# Tuning a minibinder against a CDGSH-type zinc finger from Mobiluncus

Target sequence: MDFAGTETANHQPYTERIDIVEGPQLRMGDDGRCAYARFCHGPAGDAWTQVATAQTPAEVAAATKVIDECPADRLTRLDPQGAVQEPDLEPLVVVAQDPQNECSAGIYVQGGIPLTDANGETYPVQNRYVLCRCADTKNTPFCDASHVNIGFDDGHING

Starting binder, 63 residues: GHYSGYVFIIYFKKDDGTEIPVIVEVRRSDNFREIILRMKVDTLNIDDVYRLVREAYEELKRQ

Predicted starting complex, target first:
Amino acid sequence: MDFAGTETANHQPYTERIDIVEGPQLRMGDDGRCAYARFCHGPAGDAWTQVATAQTPAEVAAATKVIDECPADRLTRLDPQGAVQEPDLEPLVVVAQDPQNECSAGIYVQGGIPLTDANGETYPVQNRYVLCRCADTKNTPFCDASHVNIGFDDGHING
Amino acid sequence: GHYSGYVFIIYFKKDDGTEIPVIVEVRRSDNFREIILRMKVDTLNIDDVYRLVREAYEELKRQ
């Protein structure tokens, strides 16, 4: 499963089926909850390939970085016992724009901030999550990348 | 370098009546546009988040 190639995996942002990528030095979990932020792809390769092949400390550090930069917590590092290893992130809320895709994007939240619904009930705690602001997600309140499909534009894509 | 940014503060009133300072940083570069909201909170309420984002953009227009 990759972030761009499944049957709109974005409409299943949490899945009981968690894919695991095993590498010689790293394990990565992938639960399909993609917000289409694209930090996992770059000139050095994608996260799945890097995890599968990383051997040296420099390669491990590079792979770790691309996993930890996923704003939706779709990609996570796992220890040998399968426990999730999250980066220690400063609490932040980021309102994102995506000029490359000519759309506005969601709201990135990091630092493990608990989220409550309108009734005060707490969602499961996540270190990182992305909230929908295009109003078209199929997994309210979380982003499922619908903003790309509908061309969501809040008037501030270019500033 | 090629990126620009500036900072201002809003005083955001949460639905529970408490008021918190939120530091708003506007960051722009060739490849991204972001508004970063820094605050000290124990929890976030979903309605507060959306209202906070709206208030940040409204204040940005005044800057």

The binder's third strand pairs with the target strand running from Leu92 to Gln97. The following binder loop runs along target Ile113 to Asp117, and the binder's helix lies across target Val95, Ile107 and Leu131, reaching His156. All structures and outcomes here are computed, not measured in experiments.

Mutations are always in the binder, and each design is built on and compared with the best so far, called the template.

## The paired strand and its neighbours

Introduced into the starting template, Glu34Val/Ile36Met produces no net change in predicted binding. Val34 rests on target Val94 just as glutamate does, while Met36 keeps target Leu92 but lets go of Val94. Neither the charge at 34 nor the branching at 36 seems essential.

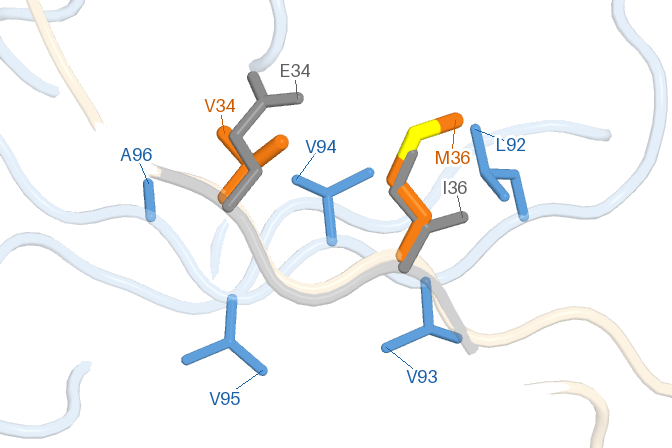
Glu34Val/Ile36Met beside target Leu92 to Ala96, with old side chains gray, new ones orange and target residues blue. Each close-up shows one of several predicted models, with close polar atoms joined by dashes; only those that persist from model to model count as bonds in the text.

Per the model, Leu44Phe/Asn45Asp probably leaves recognition of the target intact. The larger Phe44 adds target Val93 and Val109 to its Ile113 contact, but Asp45 loses asparagine's hydrogen bonds to target Thr116 and Asp117. Binder Thr43 gains a hydrogen bond and Arg33 loses one, so gains and losses may cancel.

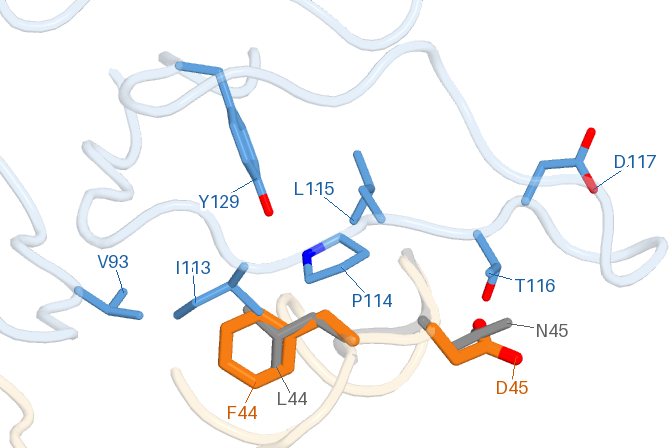
Leu44Phe/Asn45Asp with target Val93 and Ile113 to Asp117.

The predicted outcome of Arg38Pro/Tyr57Phe is a large loss, with no reliable bound arrangement. In the template, Arg38 forms a salt bridge with target Glu90, and Tyr57 hydrogen-bonds to target Gln97. Neither replacement can do the same. Proline also lacks a backbone NH and fits strands poorly, making it the likelier culprit, though the two are not separated.

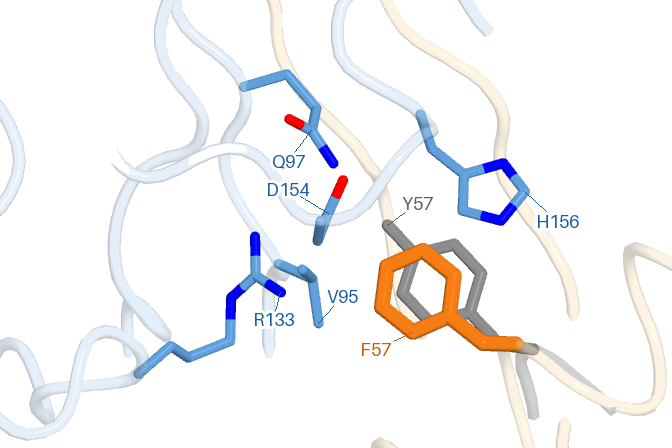
Tyr57Phe near target Val95, Gln97 and His156.

Predicted affinity following Leu37Asn/Tyr50Leu decreases sharply, and again the model cannot place the binder with confidence. Leu37 normally lies against target Val93, a greasy spot ill suited to a polar amide. Tyr50 covers target Ile107 and Arg133 and hydrogen-bonds to the Cys132 backbone, which a leucine side chain cannot do. Either change could be responsible.

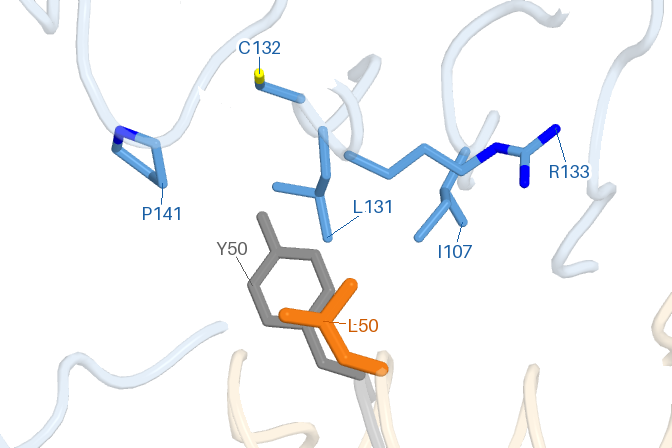
Tyr50Leu with target Ile107, Leu131, Cys132 and Arg133.

Ile36Lys/Leu44Val produces a loss in computed binding. Both new residues keep their predecessors' partners, but binder Asn45 loses its hydrogen bond to target Thr116, and binder Ile46 leaves target Leu131. The shorter valine may seat the loop less well, or lysine may suit the nonpolar target Leu92 and Val94 poorly.

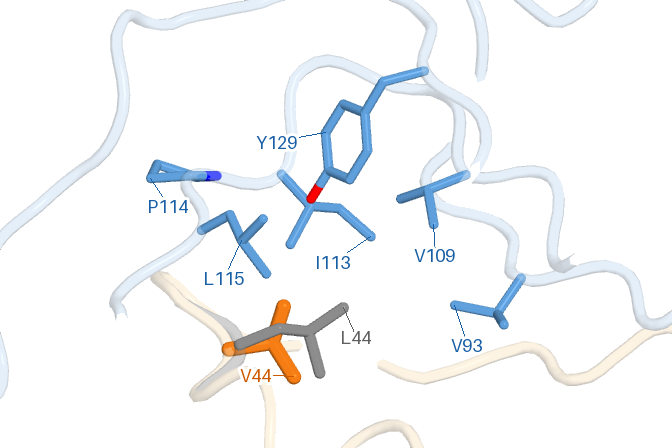
Leu44Val among target Val93, Val109, Ile113 and Leu115.

According to the model, Leu37Arg/Asp42Val probably impairs recognition severely, leaving no dependable complex. Asp42 only grazes target Pro114, whereas position 37 sits within the strand pairing. Forcing a charge against target Val93 is the more plausible cause, echoing the design with asparagine there.

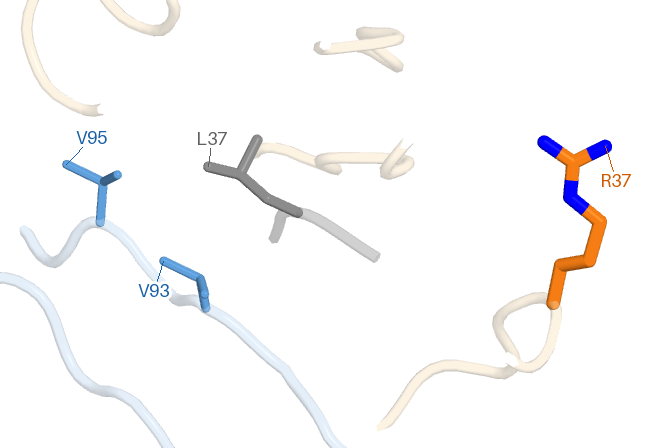
Leu37Arg, laid onto the template's pose, beside target Val93 and Val95.

For Ile35Leu/Leu44Phe, the predicted outcome is no change. Leu35 keeps the backbone hydrogen bond to target Val95 and adds side-chain contact with it, while Phe44 again reaches target Val93. Touching more of the target does not necessarily improve a design.

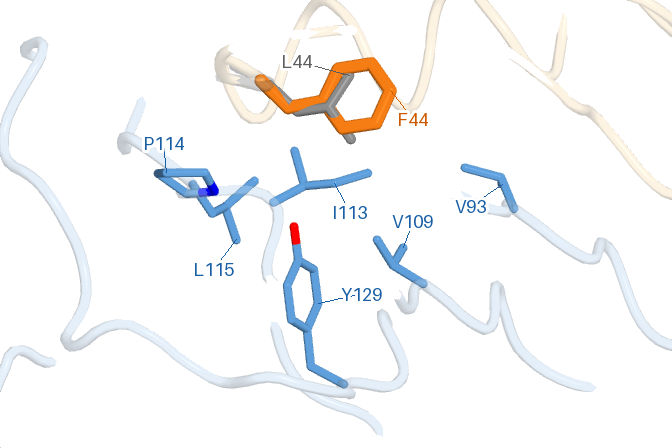
Leu44Phe facing target Val93, Val109 and Ile113.

Modelled affinity following Ile35Leu/Leu37Met increases, and this design becomes the template. Both backbone pairings persist, Met37 lies on target Val93 as leucine does, and binder Ile46 actually loses target Leu131, so the contacts do not explain the gain. Flexible, nonpolar methionine may fit better, but it is never tested without Leu35.

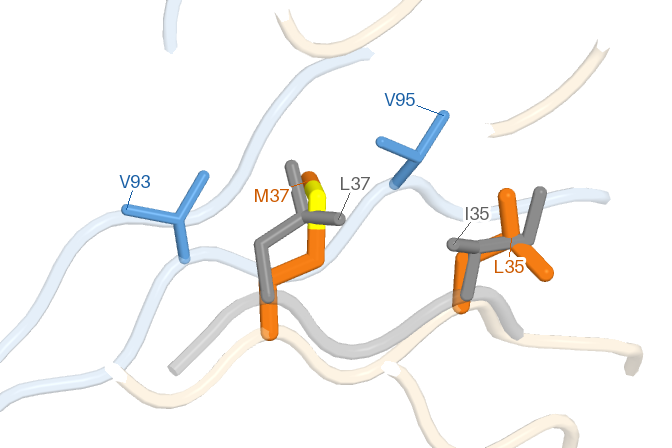
Ile35Leu/Leu37Met opposite target Val93 and Val95.

## The helix face and flanking loops

Introduced into this template, Leu44Phe/Tyr50Arg produces a large loss in predicted binding. Phe44 reaches target Val93 as before. Arg50, however, gives up tyrosine's contact with target Ile107 and its hydrogen bond to the Cys132 backbone, and binder Asn45 loses its bond to target Thr116. Since Phe44 appears in two neutral designs, suspicion falls on replacing the aromatic ring with a charged chain.

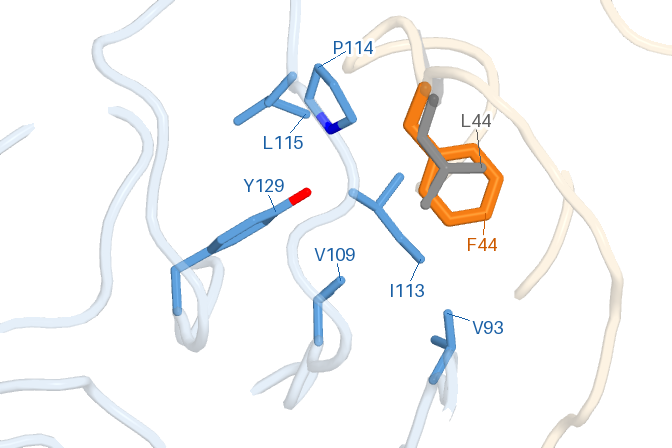
Leu44Phe surrounded by target Val93, Ile113 and Leu115.

The model suggests that Thr43Lys/Lys61Arg leaves recognition intact. Lys43 leans on target Pro114 as threonine does, and Arg61 loses what is only a glancing contact with target His156. Both positions look peripheral enough to tolerate a long, charged side chain.

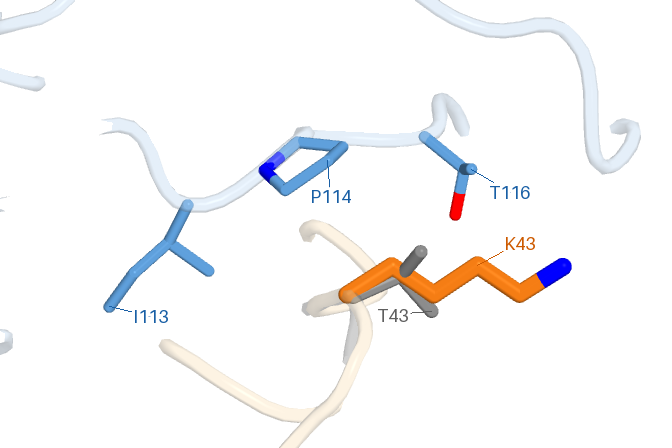
Thr43Lys beside target Ile113, Pro114 and Thr116.

The computed outcome of Leu35Tyr/Val49Ile is a loss. Tyr35 keeps its backbone pairing and reaches target Gln97, Ile49 retains target Ile107 and Leu131, and binder Tyr57 gains a hydrogen bond to target Asp154. The contacts offer no explanation, although both side chains grow and crowding is possible.

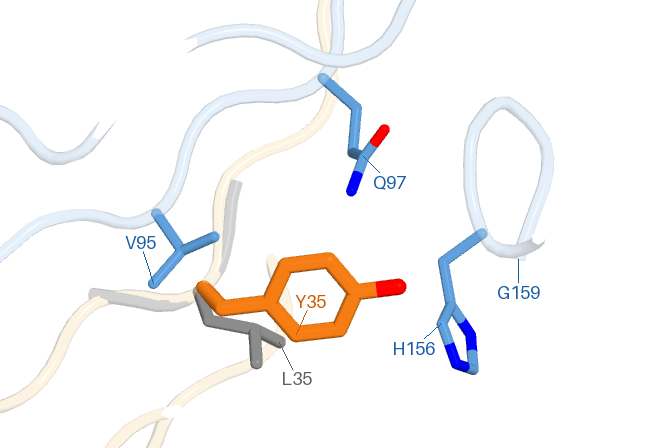
Leu35Tyr near target Val95, Gln97 and His156.

Predicted affinity is maintained with Phe32Val/Asp42Met. In this template Phe32 merely brushes target Gln97 and Pro99, and valine makes no lasting contact. Met42 only skims target Ile113 and Pro114. Binder Ile46 regains target Leu131, with no evident benefit.

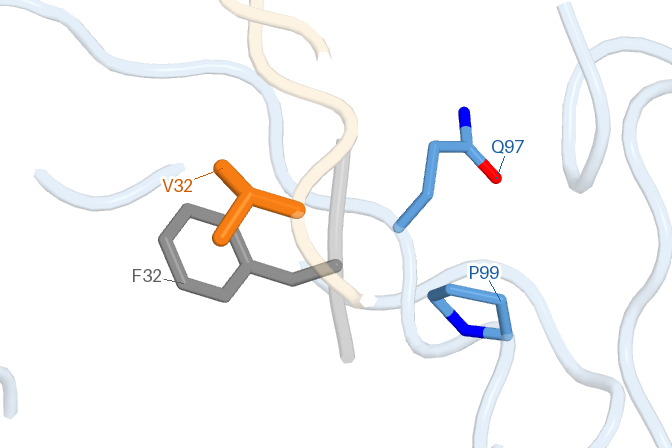
Phe32Val with target Gln97 and Pro99.

Tyr50Val/Tyr57Asp produces a loss in modelled binding. Val50 drops target Ile107 and the Cys132 hydrogen bond, touching target Phe3 instead. Asp57 gives up target Val95 and Gln97 and hardly reaches His156. Removing both rings probably uncovers much of the nonpolar surface beneath the helix.

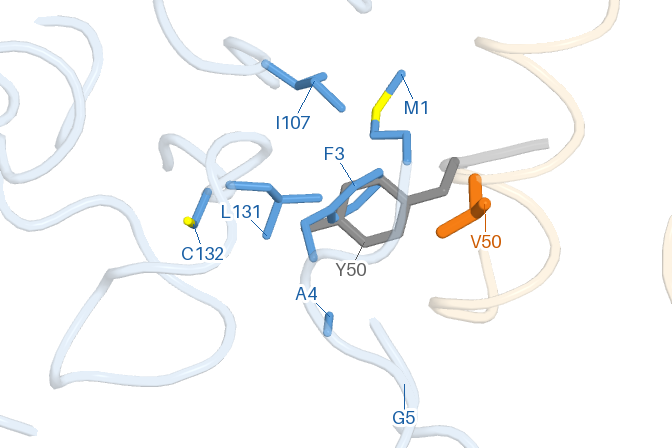
Tyr50Val with target Phe3, Ile107, Leu131 and Cys132.

## Around target Gln97 and His156

Per the model, Arg33Leu/Tyr57Leu probably enhances recognition, and this design is the new template. Leu33 preserves the backbone bond and packing with target Gln97 and adds target Asn158. Leu57 keeps only target His156, so tyrosine's hydrogen bond to Gln97 appears dispensable. Binder Phe32 now also lies against target Ala37, Phe39 and Tyr108, among others. Smaller nonpolar side chains may let this end settle closer, but neither mutation can be credited alone.

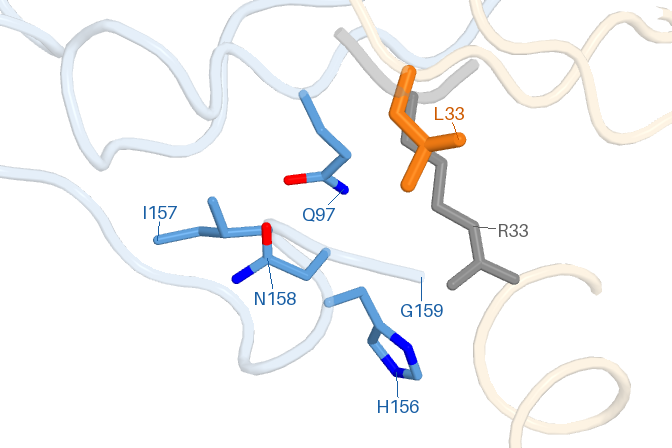
Arg33Leu beside target Gln97 and His156 to Gly159.

The predicted result of Phe32Tyr/Met39Arg is a large loss. Tyr32 gains hydrogen bonds to target Tyr108 and the Ala37 backbone, while leaving Gln97 and Asp98. Arg39 loses methionine's contact with target Val93, and binder Arg38 no longer packs against target Glu90. Trading a nonpolar partner of Val93 for a charge is the likelier cause, though the added hydroxyl may contribute.

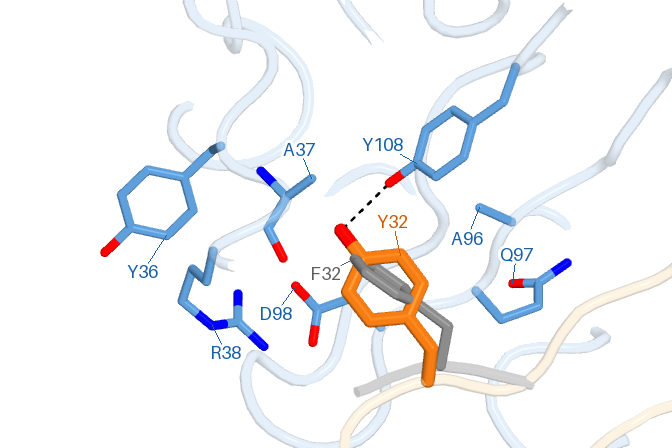
Phe32Tyr with target Ala37, Ala96, Gln97 and Tyr108.

Computed affinity following Asn45His/Leu57Ala is maintained. His45 loses the hydrogen bond to target Thr116 but keeps the one to the Asp117 backbone and packs on that residue. Ala57 is too short to reach target His156. Small shifts elsewhere, such as binder Leu52 meeting target Val93, may compensate, but a large side chain at 57 seems unnecessary here.

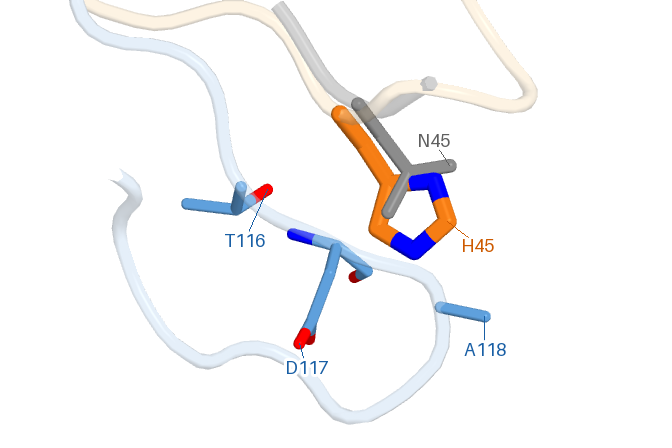
Asn45His alongside target Thr116, Asp117 and Ala118.

Leu60Ile/Lys61Ser produces no net change in predicted binding. The original residues only graze target His156, whereas Ile60 packs against it and Ser61 hydrogen-bonds to it. Such contacts at the end of the helix are probably too exposed to add much.

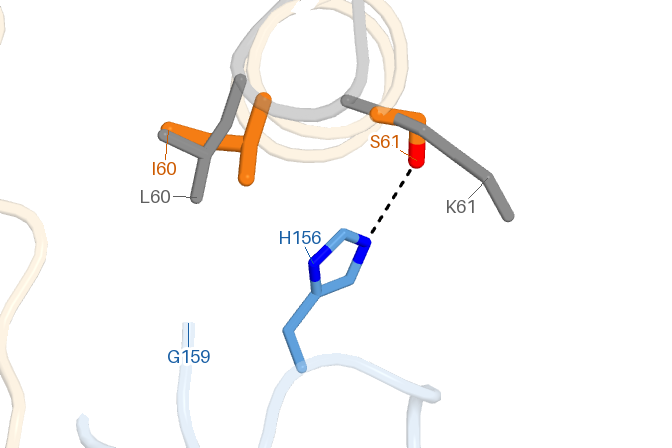
Leu60Ile/Lys61Ser near target His156 and Gly159.

In the model, Leu35Phe/Leu60Asn probably leaves recognition intact. Phe35 keeps leucine's backbone bond and packing with target Val95, and Asn60 only brushes target Gly159. A ring can therefore fit at 35 in this template, so bulk at that position is not a general explanation for the earlier loss with Tyr35.

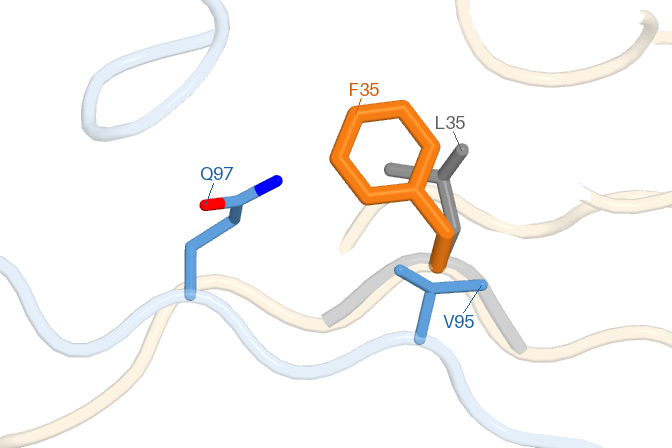
Leu35Phe against target Val95 and Gln97.

## What the target asks of a binder

The best design carries Arg33Leu/Ile35Leu/Leu37Met/Tyr57Leu. It is predicted to bind better than the start, with a confidently modelled interface.

Its sequence: GHYSGYVFIIYFKKDDGTEIPVIVEVRRSDNFLELIMRMKVDTLNIDDVYRLVREALEELKRQ

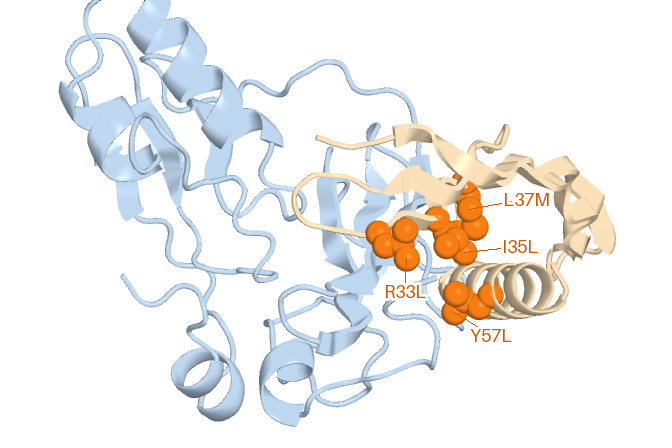
The final complex, with the target pale blue, the binder pale orange and side chains that differ from the start as orange spheres.

The predictions favor a binder strand whose positions 33, 35 and 37 pair with the backbone of target Gln97, Val95 and Val93, carrying leucine, leucine and methionine. They also favor keeping nonpolar Met39 on target Val93 and Arg38 beside target Glu90. In the loop, binder residues 44 and 46 hold the backbone of target Pro114 and Thr116, with leucine or phenylalanine suiting 44. On the helix, Val49, Tyr50 and Val53 cover target Ile107, and every design replacing Tyr50 fares worse. Position 57 accepts leucine or alanine, while 34, 42, 43, 45, 60 and 61 are forgiving.

Because the mutations come in pairs, the cautions are inferences. The predictions argue against polar or charged side chains facing target Val93, proline in the paired strand, and giving up the tyrosine at 50. Extra hydrogen bonds at the rim bring no evident gain.